# Nanobody substitutions against a bacterial HNH endonuclease

Target, a bacterial HNH endonuclease: MAMARHKSRRDFLTGEDFLKAEREKARKLRQTKWWRRKCASGICYYCGRKFKPSELTMDHLIPLAQGGKSVRENLVPACKECNNKKKYLMPWEWDEYLARLKGGTNES

Starting nanobody (the binder, numbered sequentially along its chain): QVQLQESGGGLVQAGGSLRLSCAASGNISSILAVGWYRQAPGKEREFVAGIYGSITKYADSVKGRFTISRDNAKNTVYLQMNSLKPEDTAVYYCAAYIDRGGLKYWGQGTQVTVSS

Predicted structure:
Amino acid sequence: MAMARHKSRRDFLTGEDFLKAEREKARKLRQTKWWRRKCASGICYYCGRKFKPSELTMDHLIPLAQGGKSVRENLVPACKECNNKKKYLMPWEWDEYLARLKGGTNES
Amino acid sequence: QVQLQESGGGLVQAGGSLRLSCAASGNISSILAVGWYRQAPGKEREFVAGIYGSITKYADSVKGRFTISRDNAKNTVYLQMNSLKPEDTAVYYCAAYIDRGGLKYWGQGTQVTVSS
Repeated sequence: MAMARHKSRRDFLTGEDFLKAEREKARKLRQTKWWRRKCASGICYYCGRKFKPSELTMDHLIPLAQGGKSVRENLVPACKECNNKKKYLMPWEWDEYLARLKGGTNES
Repeated sequence: QVQLQESGGGLVQAGGSLRLSCAASGNISSILAVGWYRQAPGKEREFVAGIYGSITKYADSVKGRFTISRDNAKNTVYLQMNSLKPEDTAVYYCAAYIDRGGLKYWGQGTQVTVSS
């Protein structure tokens, strides 16, 4: 049974509507010069390895499902390997993974 | 910007129960997940249990005995510890994860001692 649409529809936002809006914002940001420049170095935010800029994905530091927004402060370039591990690891497992990856590869 | 205070530790006989509390204050809306860790004398700190949204996870050594839960009204995460063993003796710490970039905050810890 489809829900009837009312004039007061604007008074209610669903989680699905939020996610759709934030995904569209992310899609638009991927088309900007800002994002192209953020990927230009080819450096994955998480592992620090270098890739072709086209191989980097846009990743949300705070996930959309957890209320993260598609804003510049929440968006980082990530390689496929790190993006995949992020999908499967819980925050505490992911934190351990990051700690092991960052063993002295970055400046201090 | 997030402060954590553990409480509820103490001395208990083997087979007994304790409930630990991790009360959060400060910028609590930024907390993505909470984990419990423990560190016994001379050992590395080890993961015990975690809560992330509706998902909970446990270390194998505590499954079936420990339960993590959350009271959002009190901004507190609990660790119910049942069927305690001397091997559970440790300082227990909570950690709040702020984002997936590695930022987290630790509590000061609470001592749990299980006597045989």

All structures and effects described here come from computation, and none from experiment.

## The three CDR loops

Round 1 combines A33V in CDR1 with R100N in CDR3. The starting design has no reliable modelled placement on the target, so neither Ala33 nor Arg100 has assignable contacts. The pair is computed to be unfavorable. The placement remains uncertain, offering no structural explanation, and the starting design stays the current lead.

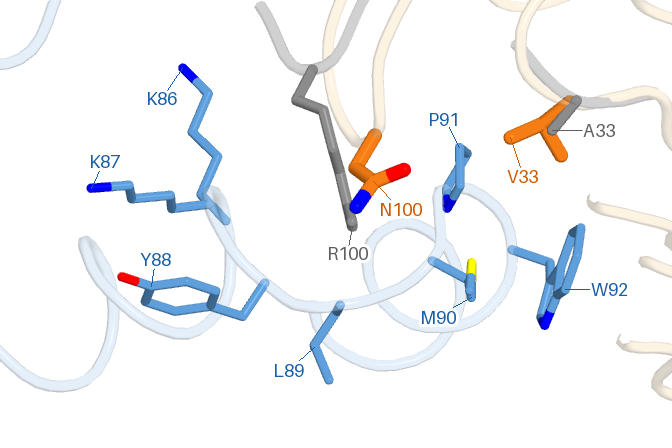
R100N and A33V with target Lys86 through Trp92, the old binder laid onto the new pose; old side chains are gray, new ones orange and target residues blue. Only one of the repeated predictions is pictured each time, with dashes for its possible hydrogen bonds; the description keeps to bonds found in a majority of the models.

Round 2 makes G50Y in CDR2, putting an aromatic ring on a glycine whose partners are likewise unknown. This substitution is computed to be unfavorable. Tyrosine needs far more room than glycine, but with the complex still ill-defined, crowding is only a conjecture.

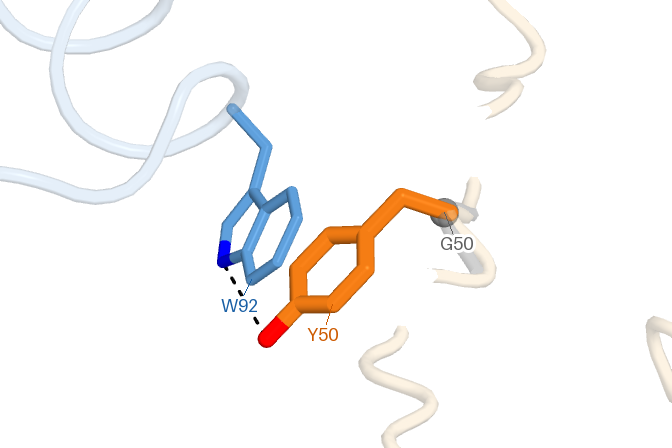
G50Y with target Trp92, the old binder laid onto the new pose.

In round 3, Y52F removes a hydroxyl from CDR2 and I98T places a smaller, polar side chain in CDR3. Neither original residue has established contacts. The computed effect is unfavorable. No dependable pose emerges, and the loss cannot be assigned to either substitution.

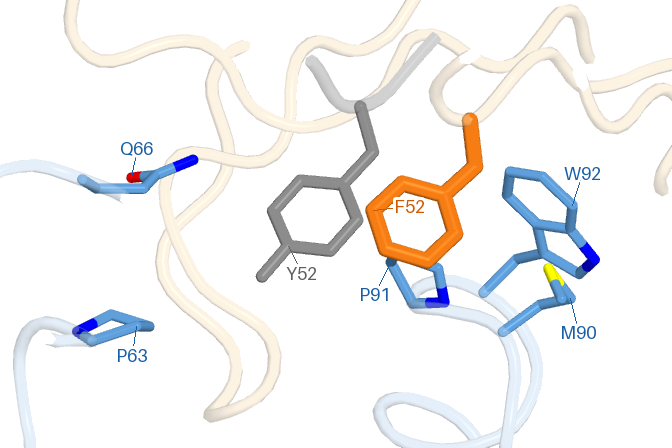
Y52F with target Pro63, Gln66, Met90, Pro91 and Trp92.

Round 4 tests Y52D alone, exchanging the same tyrosine for a short acid. The change is computed to be essentially neutral and is not retained. Because both designs lack a trustworthy placement, this says little about what position 52 needs within a formed interface.

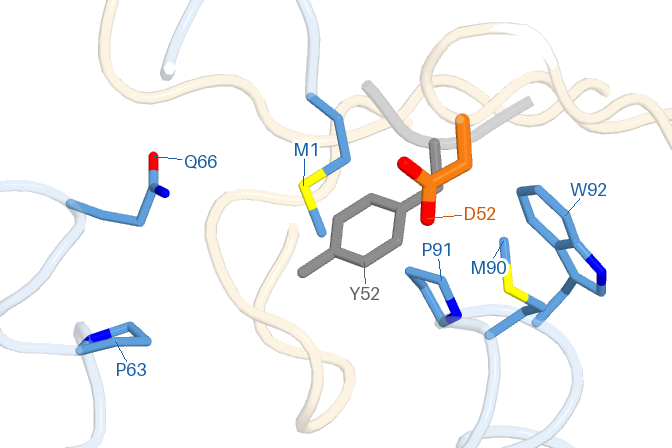
Y52D with target residues including Pro63, Gln66, Met90, Pro91 and Trp92.

Round 5 removes two positive charges, through K57N in CDR2 and R100M in CDR3, again at positions without defined partners. Together they are computed to be strongly favorable, and the variant becomes the current lead.

A confident pose now appears. Binder Asn57 rests against target Trp92 and hydrogen-bonds to it. Binder Met100 lies among target Pro63, Lys86, Pro91 and Trp94, while its backbone forms hydrogen bonds with Trp94 and the backbone of Leu61. A flexible, nonpolar side chain plausibly suits this largely hydrophobic pocket better than arginine, particularly beside a lysine, although the credit belongs to the pair.

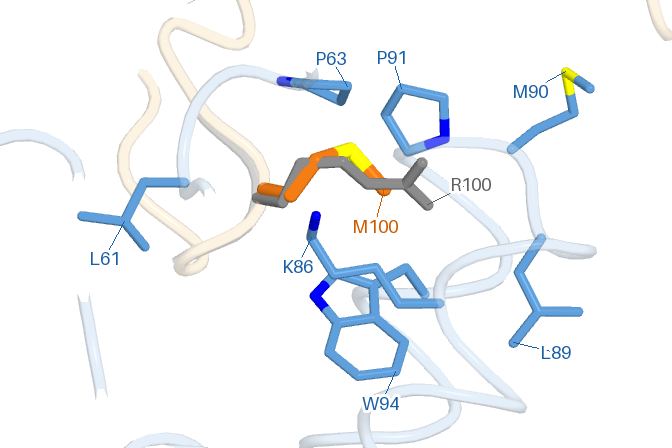
R100M with target residues including Leu61, Pro63, Lys86, Pro91 and Trp94.

## CDR2 and the CDR3 glycines

Round 6 pairs G50D with Y52F. In the current lead, binder Gly50 only grazes target Trp92, whereas binder Tyr52 spreads across target Gln66, Met90, Pro91 and Trp92. The combination is computed to be strongly unfavorable, and the pose becomes uncertain again. Phenylalanine preserves the ring, so a carboxylate crowded against the tryptophan is a reasonable suspect, but the missing hydroxyl may also matter.

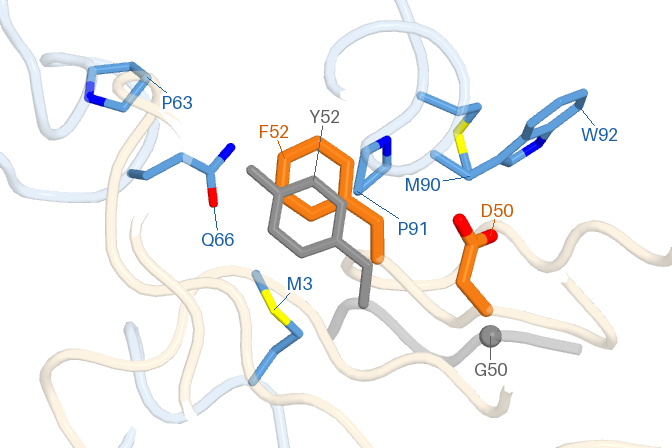
Y52F and G50D with target residues including Gln66, Met90, Pro91 and Trp92.

Round 7 gives side chains to adjacent CDR3 glycines with G101K and G102L. Binder Gly101 lightly contacts target Tyr45, Tyr46, Leu61, Trp94 and Leu98, and binder Gly102 brushes target Asp95. Here the computed effect is strongly unfavorable, and the binder can no longer be placed with confidence. The loop may run too close to the target for bulky residues, or may need backbone angles that glycine adopts most easily.

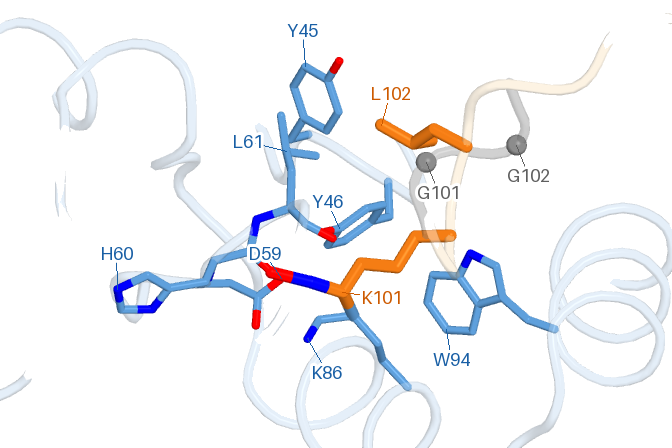
G101K and G102L with target residues including Tyr45, Tyr46, Leu61 and Trp94.

Round 8 introduces I51Y in CDR2, where the isoleucine makes only marginal contact with target Trp92. The substitution is computed to be favorable and joins the current lead. Binder Tyr51 touches Trp92 just as lightly, so the contacts do not account for the gain. An indirect effect on the shape of CDR2 is possible.

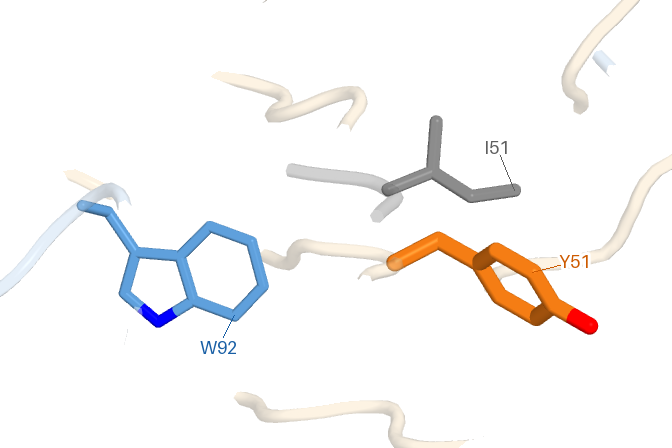
I51Y with target Trp92.

## The surface around target Met90 to Trp94

Round 9 applies Y52E and M100R. Binder Tyr52 covers target Gln66 and Met90 through Trp92, and binder Met100 sits among target Leu61, Pro63, Lys86, Pro91 and Trp94. The pair is computed to be strongly unfavorable.

The pose shifts, leaving Glu52 against Met90 alone. Arg100 keeps its Lys86 contact and its backbone hydrogen bond to Trp94, and now bonds to the target backbone at Lys86 and Leu89, but gives up the other packing and the backbone pairing with Leu61. Binder Leu32 leaves target Pro63 and Gln66, and binder Ala33 leaves Pro91, while binder Tyr97 gains a hydrogen bond to target Asp95. The new polar contacts apparently cannot replace the lost nonpolar fit.

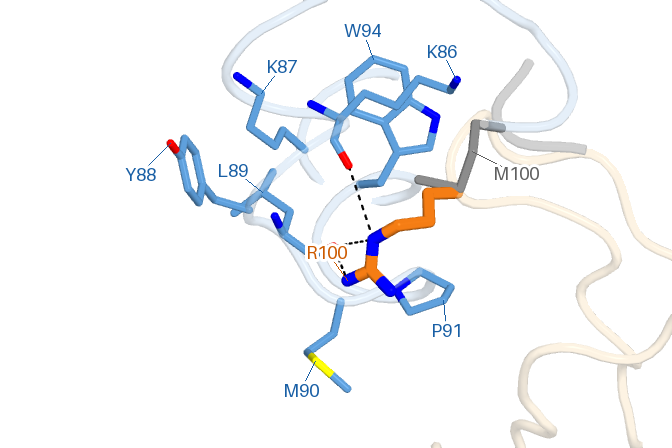
M100R with target Lys86 through Pro91 and Trp94.

In round 10, I31M in CDR1 accompanies Y51E. Binder Ile31 has no persistent partner, and binder Tyr51 skims target Trp92. The result is computed to be about neutral, so the current lead stands. Met31 stays clear of the target and Glu51 retains the faint contact. Unless the effects cancel, both positions seem tolerant, and position 51 does not require a ring.

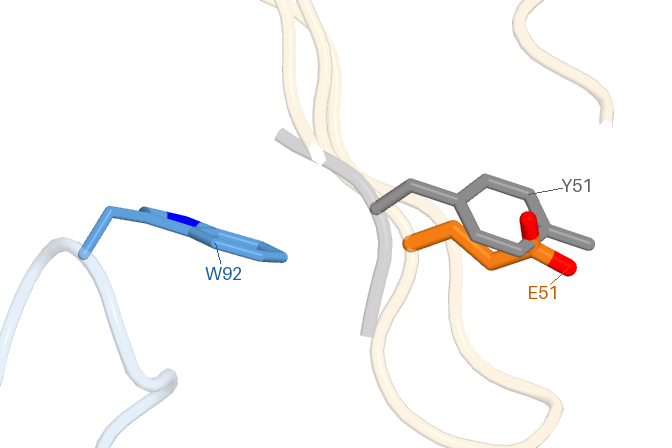
Y51E with target Trp92.

## The flanks at target Leu61, Gln66 and Asp95

Round 11 alters CDR3 charges with D99S and K104E. Binder Asp99 lies against target Leu61, and binder Lys104 contacts target Asp95 and forms a salt bridge with it. These substitutions are computed to be strongly unfavorable. Ser99 still reaches Leu61, but Glu104 has no lasting target contact. Replacing an attractive charge pair with like charges is the likelier cause, though D99S may contribute.

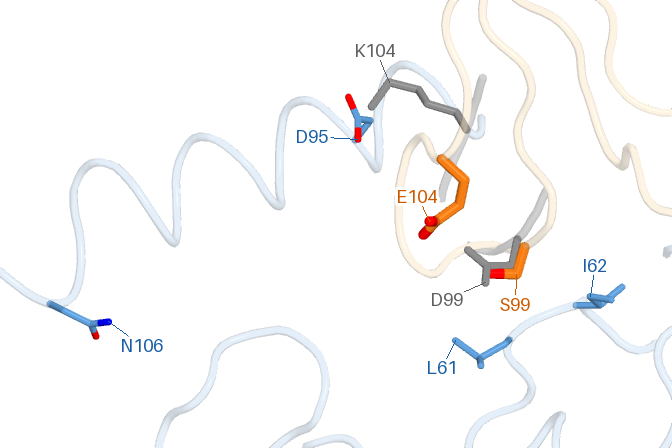
D99S and K104E with target Leu61, Ile62, Asp95 and Asn106.

Round 12 adds aromatic bulk through G53Y in CDR2 and I98W in CDR3. The original residues make slight contact with target Gln66 and Ile62, respectively. The computed outcome is strongly unfavorable. Binder Tyr53 does lie against Gln66 and hydrogen-bonds to both its side chain and backbone, but Trp98 gains nothing at Ile62, and binder Leu32 loses target Pro63. The contacts hardly explain so large a penalty; one or both rings may strain the loops.

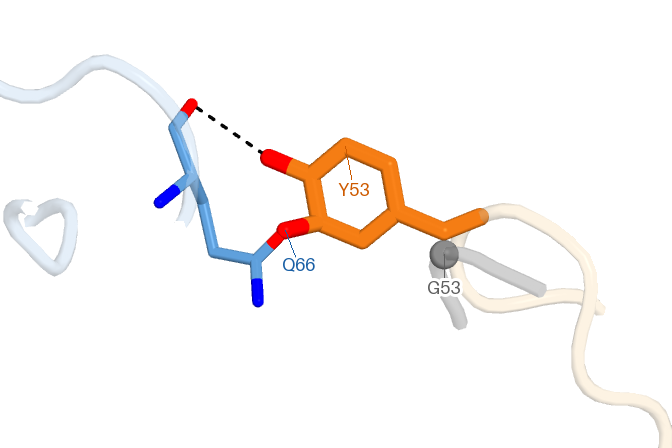
G53Y with target Gln66.

Round 13 combines V34F in CDR1 with M100Y. Binder Val34 is at the edge of contact with target Trp92, and Met100 occupies the pocket between target Leu61 and Trp94. This pair is computed to be strongly unfavorable.

Phe34 engages Trp92 no more closely. Tyr100 preserves the backbone hydrogen bonds and most of the packing, except with Leu61, and binder Leu32 again parts from target Pro63. These modest differences leave the cause unclear. A rigid ring may fit the pocket less well than methionine, or Phe34, at a position that usually points into the nanobody core, may disturb the fold.

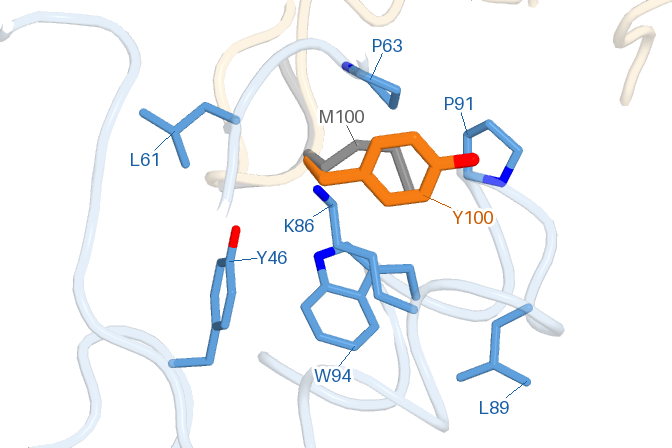
M100Y with target residues including Leu61, Pro63, Lys86, Pro91 and Trp94.

Round 14 makes Y52R together with Y105L in CDR3. Binder Tyr52 spans target Gln66, Met90, Pro91 and Trp92, while binder Tyr105 has no regular partner. The effect is computed to be strongly unfavorable. Arg52 keeps only Met90 and Pro91, Leu105 remains off the target, and binder Met100 loses Pro91. As with glutamate in round 9, a charged chain covers less of this patch than tyrosine, which probably contributes to the loss.

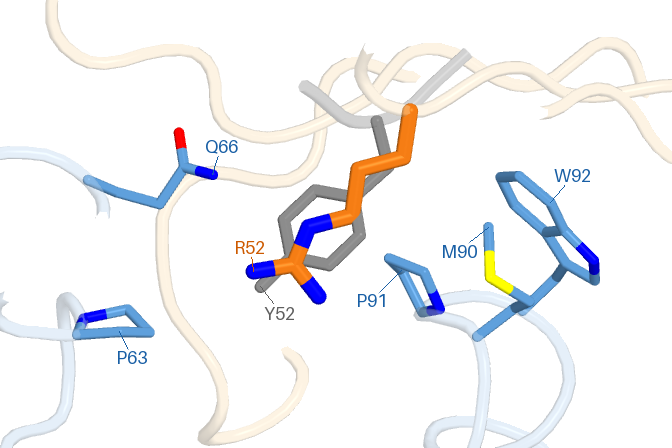
Y52R with target Pro63, Gln66, Met90, Pro91 and Trp92.

Round 15 couples G50R, at the glycine beside target Trp92, with K104Y, at the lysine paired with target Asp95. Together they are computed to be strongly unfavorable, and no reliable pose survives. Tyrosine cannot form the salt bridge, and arginine may lack room at position 50, where tyrosine and aspartate also featured in unfavorable rounds. The two effects cannot be separated.

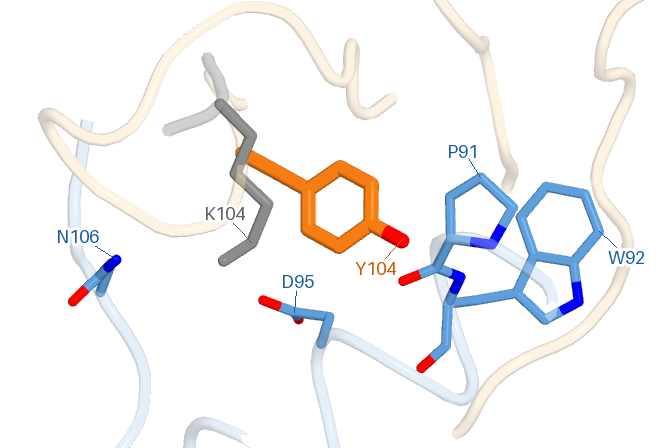
K104Y with target Pro91, Trp92, Asp95 and Asn106, the variant laid onto the earlier design's pose.

Round 16 tests K104G alone, deleting the binder side chain that reaches target Asp95. The substitution is computed to be unfavorable, though less so than the paired changes of rounds 11 and 15. Gly104 makes no sustained contact. This isolates a contribution from Lys104, most plausibly its salt bridge, since glutamate, tyrosine and glycine all lack the required positive charge.

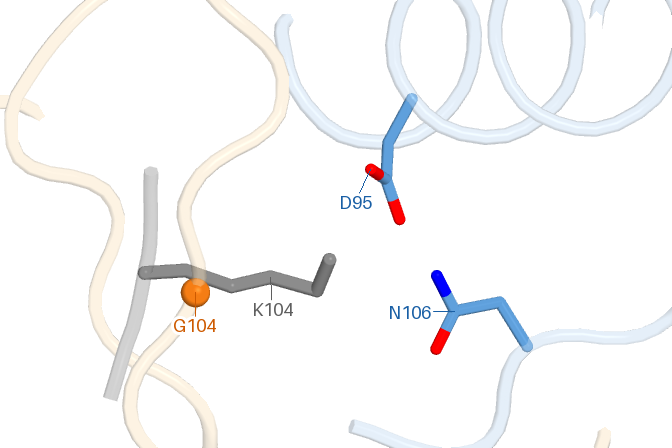
K104G with target Asp95 and Asn106.

## The target helix at Pro91 and the adjoining loops

Round 17 brings together L32I in CDR1 and Y97W in CDR3. Binder Leu32 touches target Pro63 and Gln66, and binder Tyr97 lies along Pro91, Trp92 and Asp95 of the target helix. The pair is computed to be favorable, and both substitutions enter the current lead.

Trp97 keeps those helix contacts and adds a hydrogen bond to Asp95. An indole offers both a broad nonpolar face and a hydrogen-bond donor, which may explain the gain, although Y97W is not tested alone. Ile32 retains only Gln66, and binder Met100 stops packing against target Leu61. Losing these contacts is therefore unlikely to explain the earlier penalties by itself.

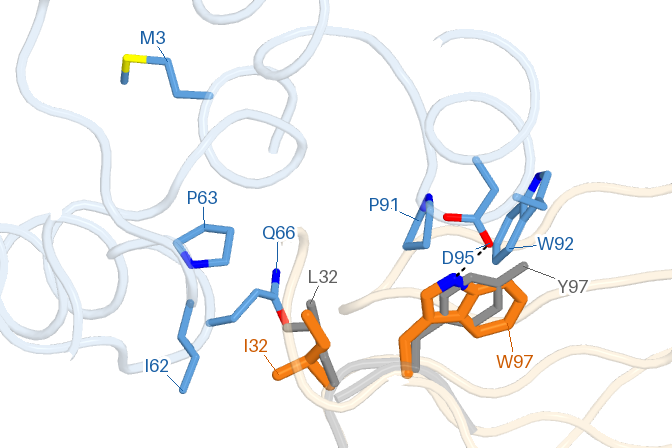
Y97W and L32I with target residues including Pro63, Gln66, Pro91, Trp92 and Asp95.

Round 18 replaces hydrophobic residues with polar ones through I55Q in CDR2 and L103S in CDR3. Binder Ile55 leans on target Met90, and binder Leu103 has no stable partner. This combination is computed to be favorable and is carried forward. Gln55 maintains the Met90 contact and Ser103 stays off the target, so no new interaction explains the result. Polar side chains may simply suit these apparently exposed positions better.

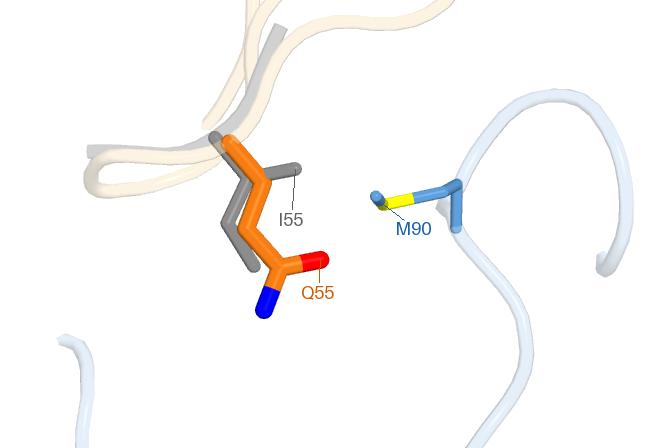
I55Q with target Met90.

## The assembled interface

The best design overall is that of round 18, carrying L32I, I51Y, I55Q, K57N, Y97W, R100M and L103S. It is computed to be much more favorable than the start, with a confidently predicted interface.

Final nanobody: QVQLQESGGGLVQAGGSLRLSCAASGNISSIIAVGWYRQAPGKEREFVAGYYGSQTNYADSVKGRFTISRDNAKNTVYLQMNSLKPEDTAVYYCAAWIDMGGSKYWGQGTQVTVSS

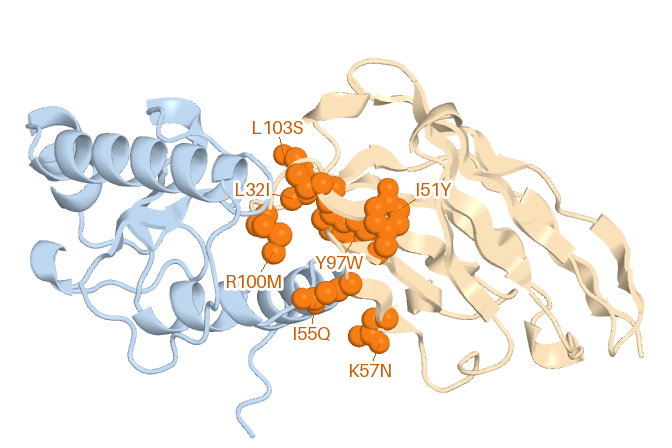
The whole final complex, with the target pale blue, the binder pale orange and side chains that differ from the start shown as orange spheres.

The predictions favor a binder that covers the target's nonpolar ridge at Met90, Pro91 and Trp92. Aromatic side chains at binder positions 52 and 97 carry much of this contact, with tyrosine reaching Gln66 and tryptophan hydrogen-bonding to Asp95. Around them, binder Ala33 meets Pro91, Ile32 meets Gln66, Gln55 meets Met90, and Asn57 and framework Phe47 rest against Trp92.

In CDR3, they favor a flexible, nonpolar methionine at position 100, set among target Pro63, Lys86, Pro91 and Trp94, with its backbone bonded to Leu61 and Trp94. Binder Asp99 lies against Leu61, and a positive side chain at 104 pairs with target Asp95. Polar residues are accommodated at binder positions 55 and 103.

The predictions argue against charge at binder positions 52 and 100, loss of Lys104, and bulk in place of the glycines at 50, 53, 101 and 102, although most of this evidence comes from paired substitutions. Added hydrogen bonds alone do not ensure better predicted binding; the favored designs keep the nonpolar surface covered and the salt bridge intact.